# Shaping a minibinder for a DUF3617 protein

The target is a DUF3617 domain-containing protein from a Betaproteobacteria bacterium.

Target sequence: MRKWMLVATAVWPLLAQAAQIEPGSWEFTVDMKAEGLGAFQPKPGPIVNTRCITPEQASNPAKVMSEAGARGECQFSNERDTGSEFSFDVRCKGRVPMEGSGKMRYSATTMDGDISLDGDAQGMRFTTRSHVSAKRLGPCTS

Starting binder: DELEEVIEELFEIVMAAAAAAARRRRRRRRRSLDASAFRKLLREYFRKLRREYRRNRNDGLSPFDLIILYSAMAAIAAIYARYLASQ

In silico complex, binder last:
Amino acid sequence: MRKWMLVATAVWPLLAQAAQIEPGSWEFTVDMKAEGLGAFQPKPGPIVNTRCITPEQASNPAKVMSEAGARGECQFSNERDTGSEFSFDVRCKGRVPMEGSGKMRYSATTMDGDISLDGDAQGMRFTTRSHVSAKRLGPCTS
Amino acid sequence: DELEEVIEELFEIVMAAAAAAARRRRRRRRRSLDASAFRKLLREYFRKLRREYRRNRNDGLSPFDLIILYSAMAAIAAIYARYLASQ
């Protein structure tokens, strides 16, 4: 029969961490390029999208980058978030295996950073580098 | 997804051209993969990619989705460059 032990429980208040980015209407700009492909790589220039970020999404900025439709077989690892910067490693399976890393600096209203992927296309190695920037425009309008 | 279907089609076209070049000693039938035609397909792919990213929907492409789809096309271009070097 176990004896009840009086354990002094320190009730530590759980500090609810505020949303790390502010919810609202955000403009995301992505600029991508490949290295080593010469004239066959298209240069699309920066591509822009505006998206409404919910309070739930705003509490996890890394998911804002990756959350959306199902896009294949990528696994993220070594995820770190300091409260002003998040980073990760990524490995993607499939016909062309790719692996790389990303690092994004953020504030309540901005994001800015880079993602680099190295791939192996039938024994030919290639690299893509992408710059992502984002800014909050205001409340969602719809 | 329509974009993934285009990637698969282009991949098969490029792989078939490379395989035909490797077998040309035994058979002389193959489709030519013209550089001009390939560039046109690349332009159409990026037009579709931009359109899909610019859609303002909850189920639209994320920034990482866009990067992965771009990187897949870079791989196809790398295989095509190898095919041209083998000509």

All structures and binding outcomes here are computed predictions, not measurements.

## Binder helices 2 and 3

Q: Does Phe38Tyr + Phe46Leu + Ile68Val + Arg82Met compromise recognition of the target?

A: Yes, predicted recognition is compromised, so the starting binder remains the parent sequence. Binder positions 38 and 46 let go of target Phe40, Pro42 and Pro44, and the shorter Val68 only grazes target Cys74 and Met98. Met82 cannot make arginine's hydrogen bond to the target's Gln122 backbone.

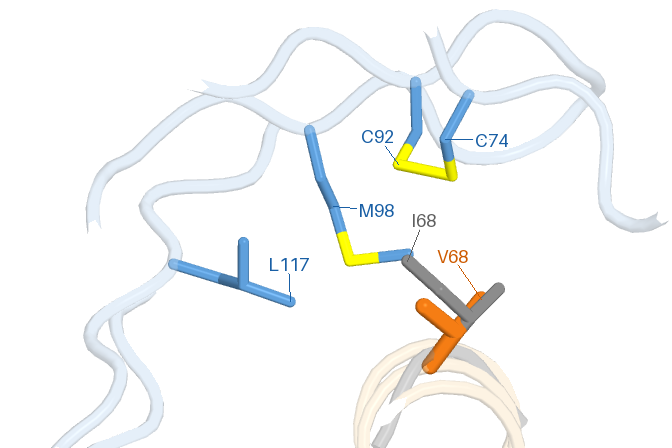
Ile68Val near target Cys74, Cys92, Met98 and Leu117, with the old side chain gray, the new one orange and target residues blue. Only one of the repeated predictions is pictured each time, with dashes for its possible hydrogen bonds; some don't hold up in repeat predictions, and the text doesn't count them.

Q: What's the effect of Asp65Glu + Leu84Tyr on binding?

A: Negative, in the model. Glu65 forms a salt bridge with target Arg71, but Tyr84 loses leucine's contact with target Phe40, and binder Glu12's bridge to target Arg95 disappears. These losses may outweigh the gain.

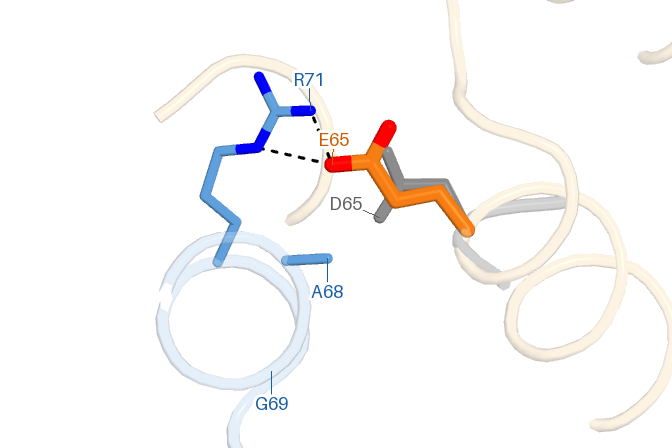
Asp65Glu beside target Ala68, Gly69 and Arg71.

Q: What's the binding verdict on Asp65Leu + Leu66Met + Ser71Thr + Ala78Met?

A: Unfavorable: much weaker predicted binding. The binder shifts, with Leu65 leaving target Arg71, Met66 leaving target Val30 and Met32, and Thr71 lacking serine's hydrogen bond to target Thr128. Met78 reaches target Leu37 and Phe40, apparently without compensating.

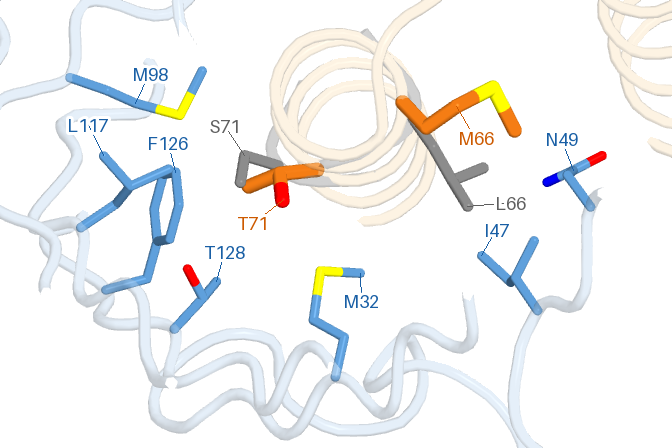
Ser71Thr and Leu66Met among target Met32, Ile47, Met98 and Thr128.

Q: Does Phe64Ile + Tyr70Pro + Ser71Arg + Leu84Met compromise recognition?

A: Yes, predicted recognition suffers badly, and the mutant cannot be placed reliably. Proline may disrupt helix 3, and it removes a tyrosine that spans target Met32 to Ala34. Arginine may also be too large beside target Met98, though no swap is tested alone.

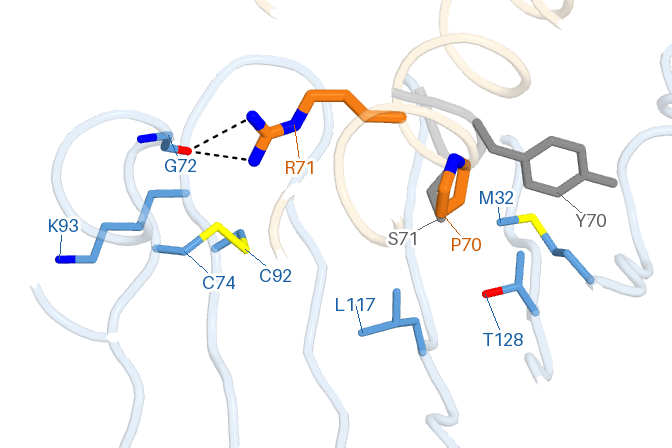
Tyr70Pro and Ser71Arg with target Met32, Cys74, Leu117 and Thr128.

Q: How does Tyr53Phe + Asn56Ser affect binding?

A: Neutral, by prediction, and the parent sequence stays. Phe53 keeps tyrosine's contact with target Ile47 and its backbone hydrogen bond to target Asn49, suggesting the hydroxyl is dispensable. The replaced Asn56 only brushes the target.

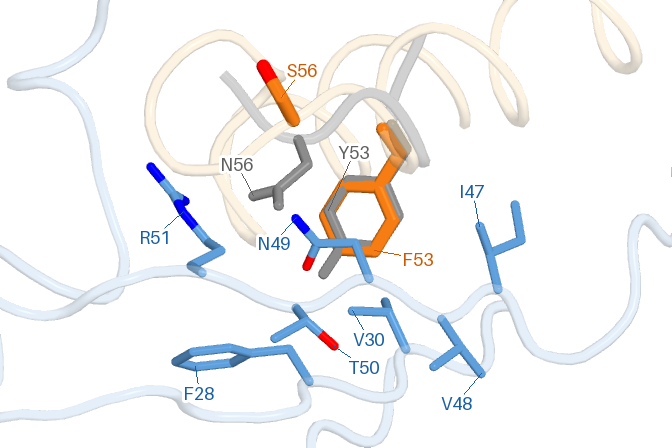
Tyr53Phe and Asn56Ser near target Val30, Ile47 and Asn49.

Q: What's the verdict on Phe38Val + Asn56Glu?

A: Unfavorable: weaker modelled binding. Val38 loses the aromatic contact with target Phe40, Glu56 finds no lasting partner, and the binder shifts. Both replacements of Phe38 give up that contact, so its ring probably helps in this pose.

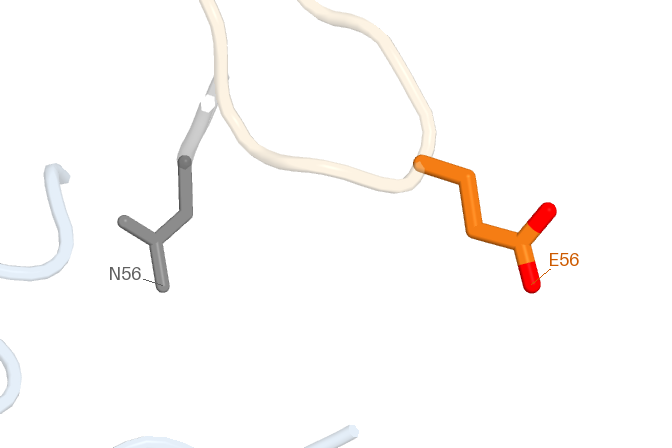
Asn56Glu, with the old binder laid onto the new pose and no target residue close enough to draw.

## Binder helices 1 and 3

Q: Does Val6Met + Ile13Arg + Ser71Ala + Ala72Lys compromise recognition?

A: No, predicted recognition improves, and this mutant becomes the parent sequence. Previously idle positions engage: Met6 rests against target Lys43 and Ile47, Arg13 hydrogen-bonds to the backbone of target Ala39 and Gln41, and Lys72 pairs with target Glu73. Ala71 still touches target Met98 but drops the hydrogen bond to target Thr128.

The pose shifts, with helix 1 trading its salt bridges to target Arg95 for contacts along target Phe40, Pro42 and Ile47. The swaps share the credit.

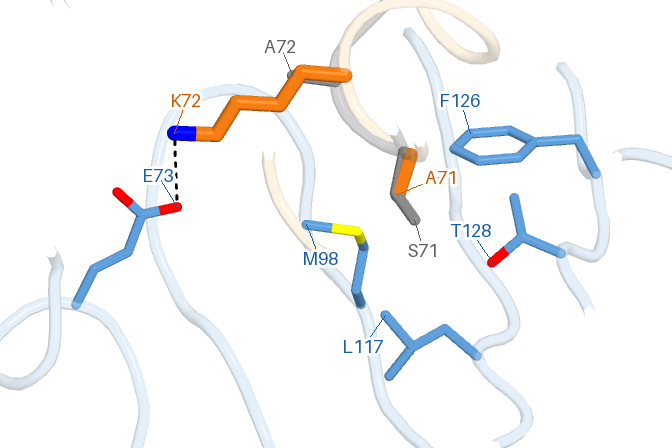
Ser71Ala and Ala72Lys near target Glu73, Met98 and Thr128.

Q: What's the effect of Pro63Asn?

A: Negative, as computed. Proline, at the start of helix 3, nestles against target Phe28, Met65 and Val132. Asparagine keeps Phe28 and hydrogen-bonds to target Asn49 but loses Met65 and Val132, suggesting this greasy patch prefers the nonpolar ring.

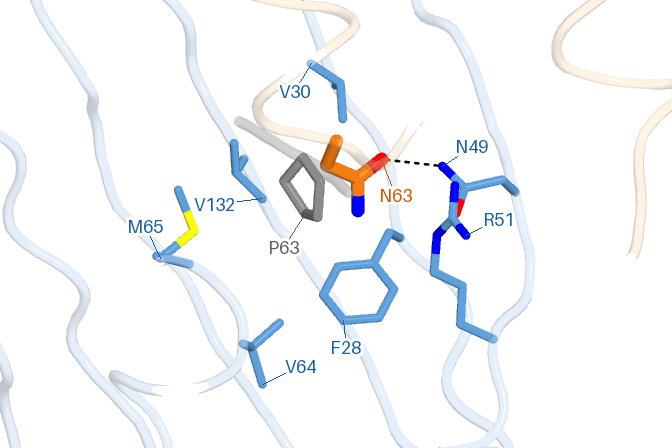
Pro63Asn among target Phe28, Asn49, Met65 and Val132.

Q: What's the verdict on Arg13Ala + Met73Asp + Ala78Met + Arg82Lys?

A: Unfavorable: weaker predicted binding. Ala13 and Lys82 lose the arginines' hydrogen bonds to the target backbone, while Asp73 sets a charge against nonpolar target Pro42. Met78 presses more closely on target Leu37 and Phe126, but several helix 1 contacts vanish.

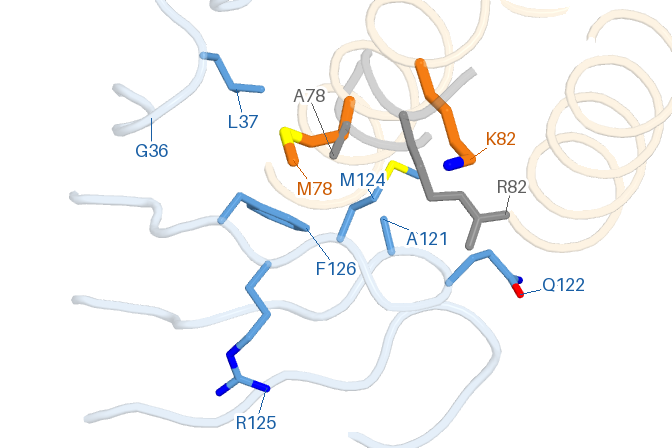
Ala78Met and Arg82Lys near target Leu37, Gln122, Met124 and Phe126.

Q: Does Val14Ile compromise recognition?

A: No, modelled recognition improves, and Ile14 joins the parent sequence. Either side chain only skims target Phe40, so direct contact does not explain the gain. Binder Tyr70 gains a hydrogen bond to the target's Lys43 backbone, hinting at an indirect effect.

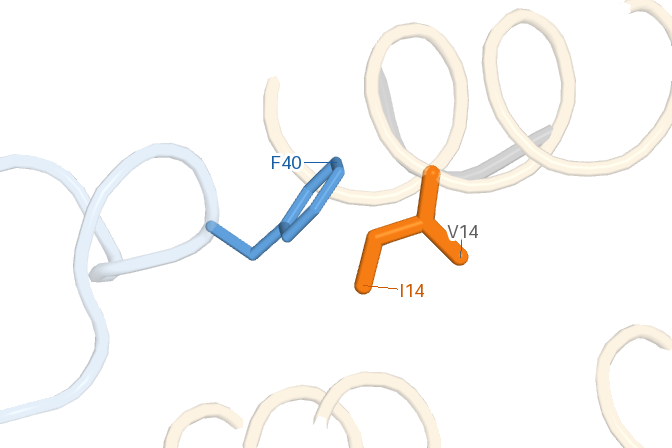
Val14Ile beside target Phe40.

## The binder's loop and the central contacts

Q: What does Asp59Glu + Leu61Ile + Lys72Gly + Tyr80Trp do to binding?

A: Negative, and strongly so in the prediction. Position 59 stays off the target, and Ile61 preserves the backbone hydrogen bond to target Asn49. Likelier causes are Gly72, which loses the bridge to target Glu73 and may loosen the helix, and Trp80, which leaves target Phe40.

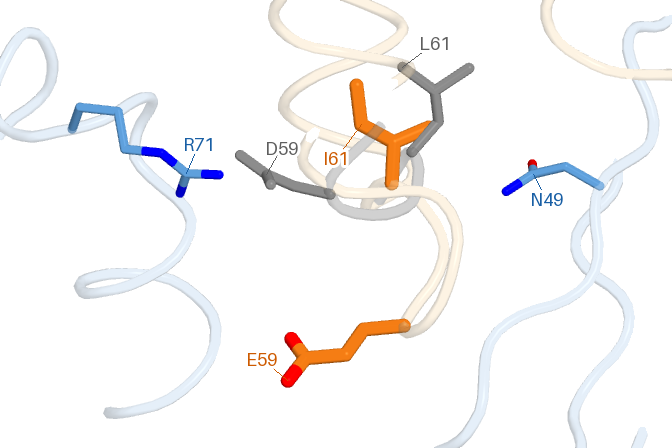
Leu61Ile and Asp59Glu near target Asn49 and Arg71.

Q: What's the verdict on Asn56Leu + Arg57Lys + Ala71Asp + Lys72Arg?

A: Indifferent: no real predicted change, so the parent sequence stays. Leu56 touches target Arg71 where asparagine makes a hydrogen bond, and position 57 remains uninvolved. Asp71 restores a hydrogen bond to target Thr128, while Arg72 trades the salt bridge for a bond to the target's Gly72 backbone. Gains and losses may cancel.

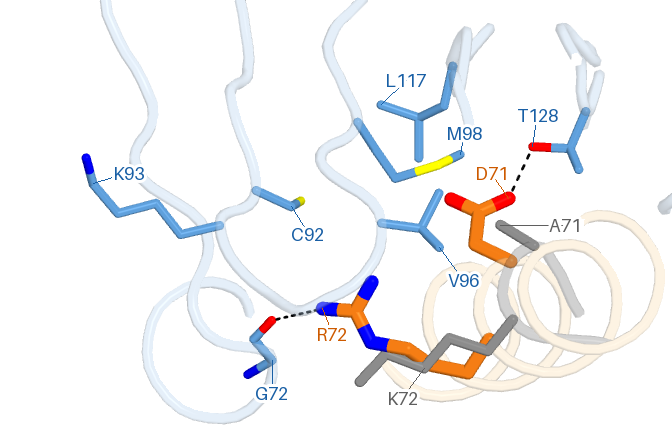
Ala71Asp and Lys72Arg near target Gly72, Met98, Leu117 and Thr128.

Q: Does Glu2Gln + Leu3Asn + Arg13Gln + Tyr70Arg compromise recognition?

A: Yes, severely, according to the model. Gln2 and Asn3 withdraw from target Ile47, and Gln13 loses arginine's hydrogen bonds. Arg70 bonds to the target's Gly45 backbone but gives up tyrosine's bonds to target Ala34, Pro42 and Lys43, plausibly a major cost.

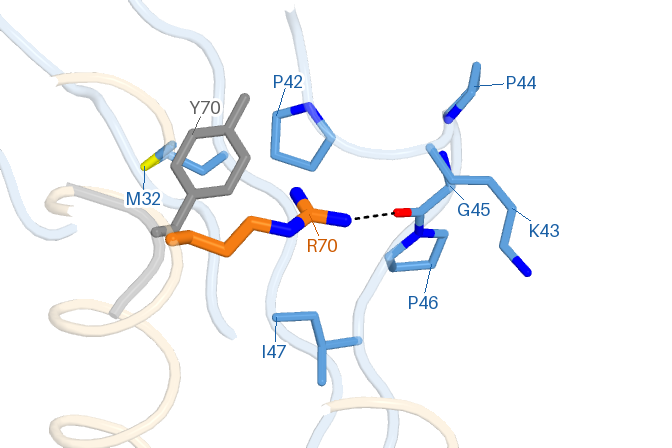
Tyr70Arg among target Met32, Pro42, Lys43, Gly45 and Ile47.

Q: What's the effect of Leu3Phe + Phe64Glu?

A: Positive, by prediction, making this mutant the parent sequence. The larger Phe3 keeps target Ile47 and also reaches target Met32. Glu64 leaves the hydrophobic patch of target Cys74, Phe76, Val90 and Ile115 to lie against target Met65 and Ala68. Giving up that patch would normally hurt, so Phe3 may be compensating, but neither swap is isolated.

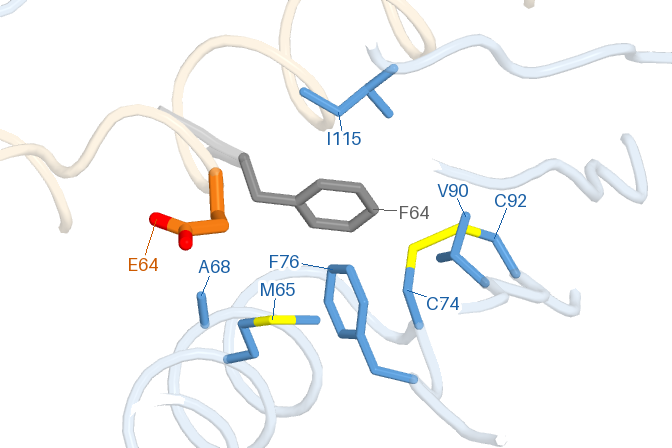
Phe64Glu near target Met65, Ala68, Cys74 and Phe76.

## Around target Leu37, Phe40 and Pro42

Q: What's the verdict on Ala78His?

A: Unfavorable: far weaker computed binding. Histidine keeps alanine's contact with target Phe126, adds target Leu37 and hydrogen-bonds to the target's Glu35 backbone, yet binder Ile79 loses target Val96. Both Met78 mutants also fare worse, so bulk here may keep helix 3 from seating properly.

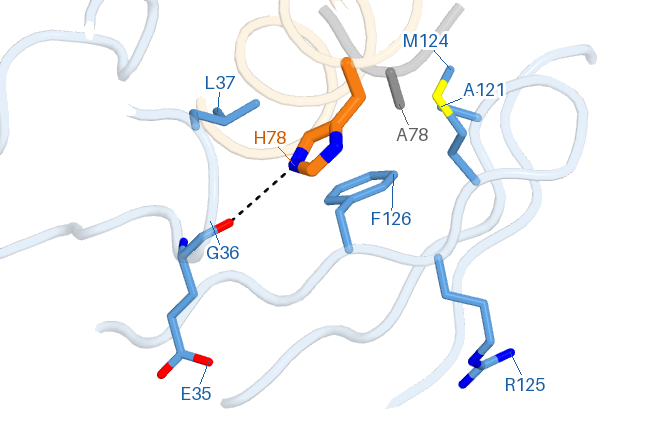
Ala78His among target Glu35, Leu37, Met124 and Phe126.

Q: Does Leu10Ile + Tyr45Trp compromise recognition?

A: Yes, predicted recognition falls sharply. Ile10 still meets target Pro42, and Trp45 still leans on target Arg95 but without tyrosine's hydrogen bond. Binder Met6 loses target Ile47 and binder Arg13 loses target Gln41, so the branching of isoleucine may unsettle helix 1.

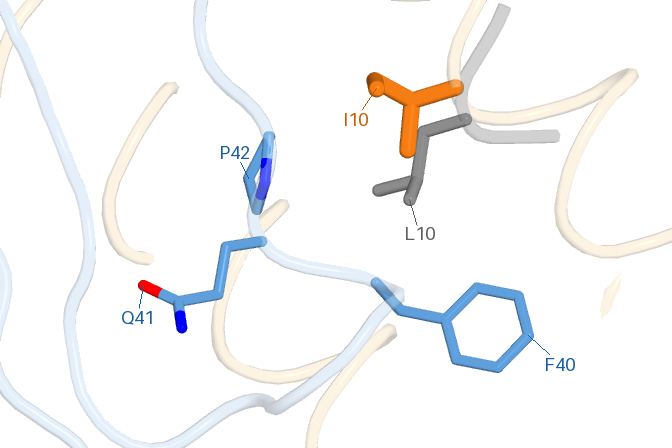
Leu10Ile beside target Phe40, Gln41 and Pro42.

Q: How does Tyr80His affect binding?

A: Neutral, in the model, and the parent sequence stays. Histidine touches target Phe40 as tyrosine does, suggesting that a smaller ring suffices.

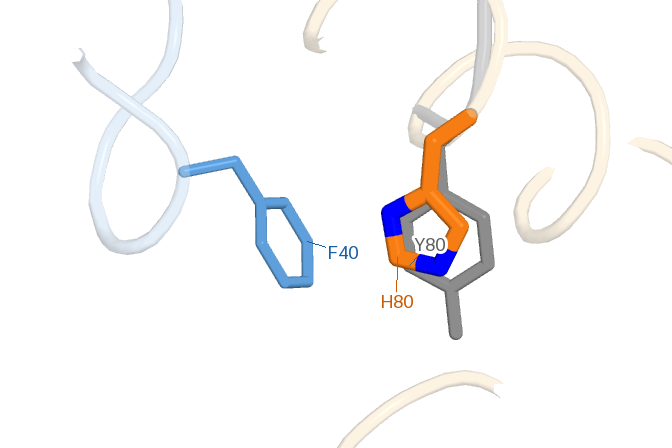
Tyr80His beside target Phe40.

## What this target wants

The best design carries Leu3Phe + Val6Met + Ile13Arg + Val14Ile + Phe64Glu + Ser71Ala + Ala72Lys and is predicted to bind far better than the start, with a confidently modelled interface.

Final binder: DEFEEMIEELFERIMAAAAAAARRRRRRRRRSLDASAFRKLLREYFRKLRREYRRNRNDGLSPEDLIILYAKMAAIAAIYARYLASQ

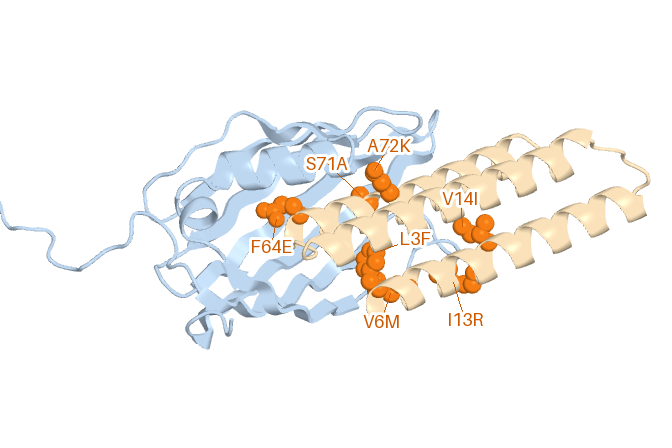
The final complex, with the target pale blue, the binder pale orange and side chains that differ from the start as orange spheres.

The predictions favor a binder whose helix 3 carries the interface. Nonpolar Pro63, Leu66, Ile67 and Ile68 cover target Phe28, Val30, Ile115 and Phe76, while small alanines at 74, 75 and 78 fit against target Phe126. Tyr70 combines a broad ring with hydrogen bonds to the target backbone. Position 71 accepts alanine or, in one combination, aspartate, and position 80 takes tyrosine or histidine beside target Phe40.

On helix 1, the models favor hydrophobic Phe3, Met6 and Leu10 along target Met32, Ile47 and Pro42, supported by Ile14. Polar links complete the fit: binder Arg13 and Arg82 to the target backbone, binder Tyr45 to target Arg95, and binder Asp65 and Lys72 to the opposite charges of target Arg71 and Glu73.

The clearest things to avoid are histidine at binder position 78 and asparagine at 63. Combined swaps also argue against methionine at 78, replacing Tyr70 or Arg13, glycine at 72, and pairing Ile10 with Trp45. A new hydrogen bond or salt bridge does not by itself ensure better predicted binding.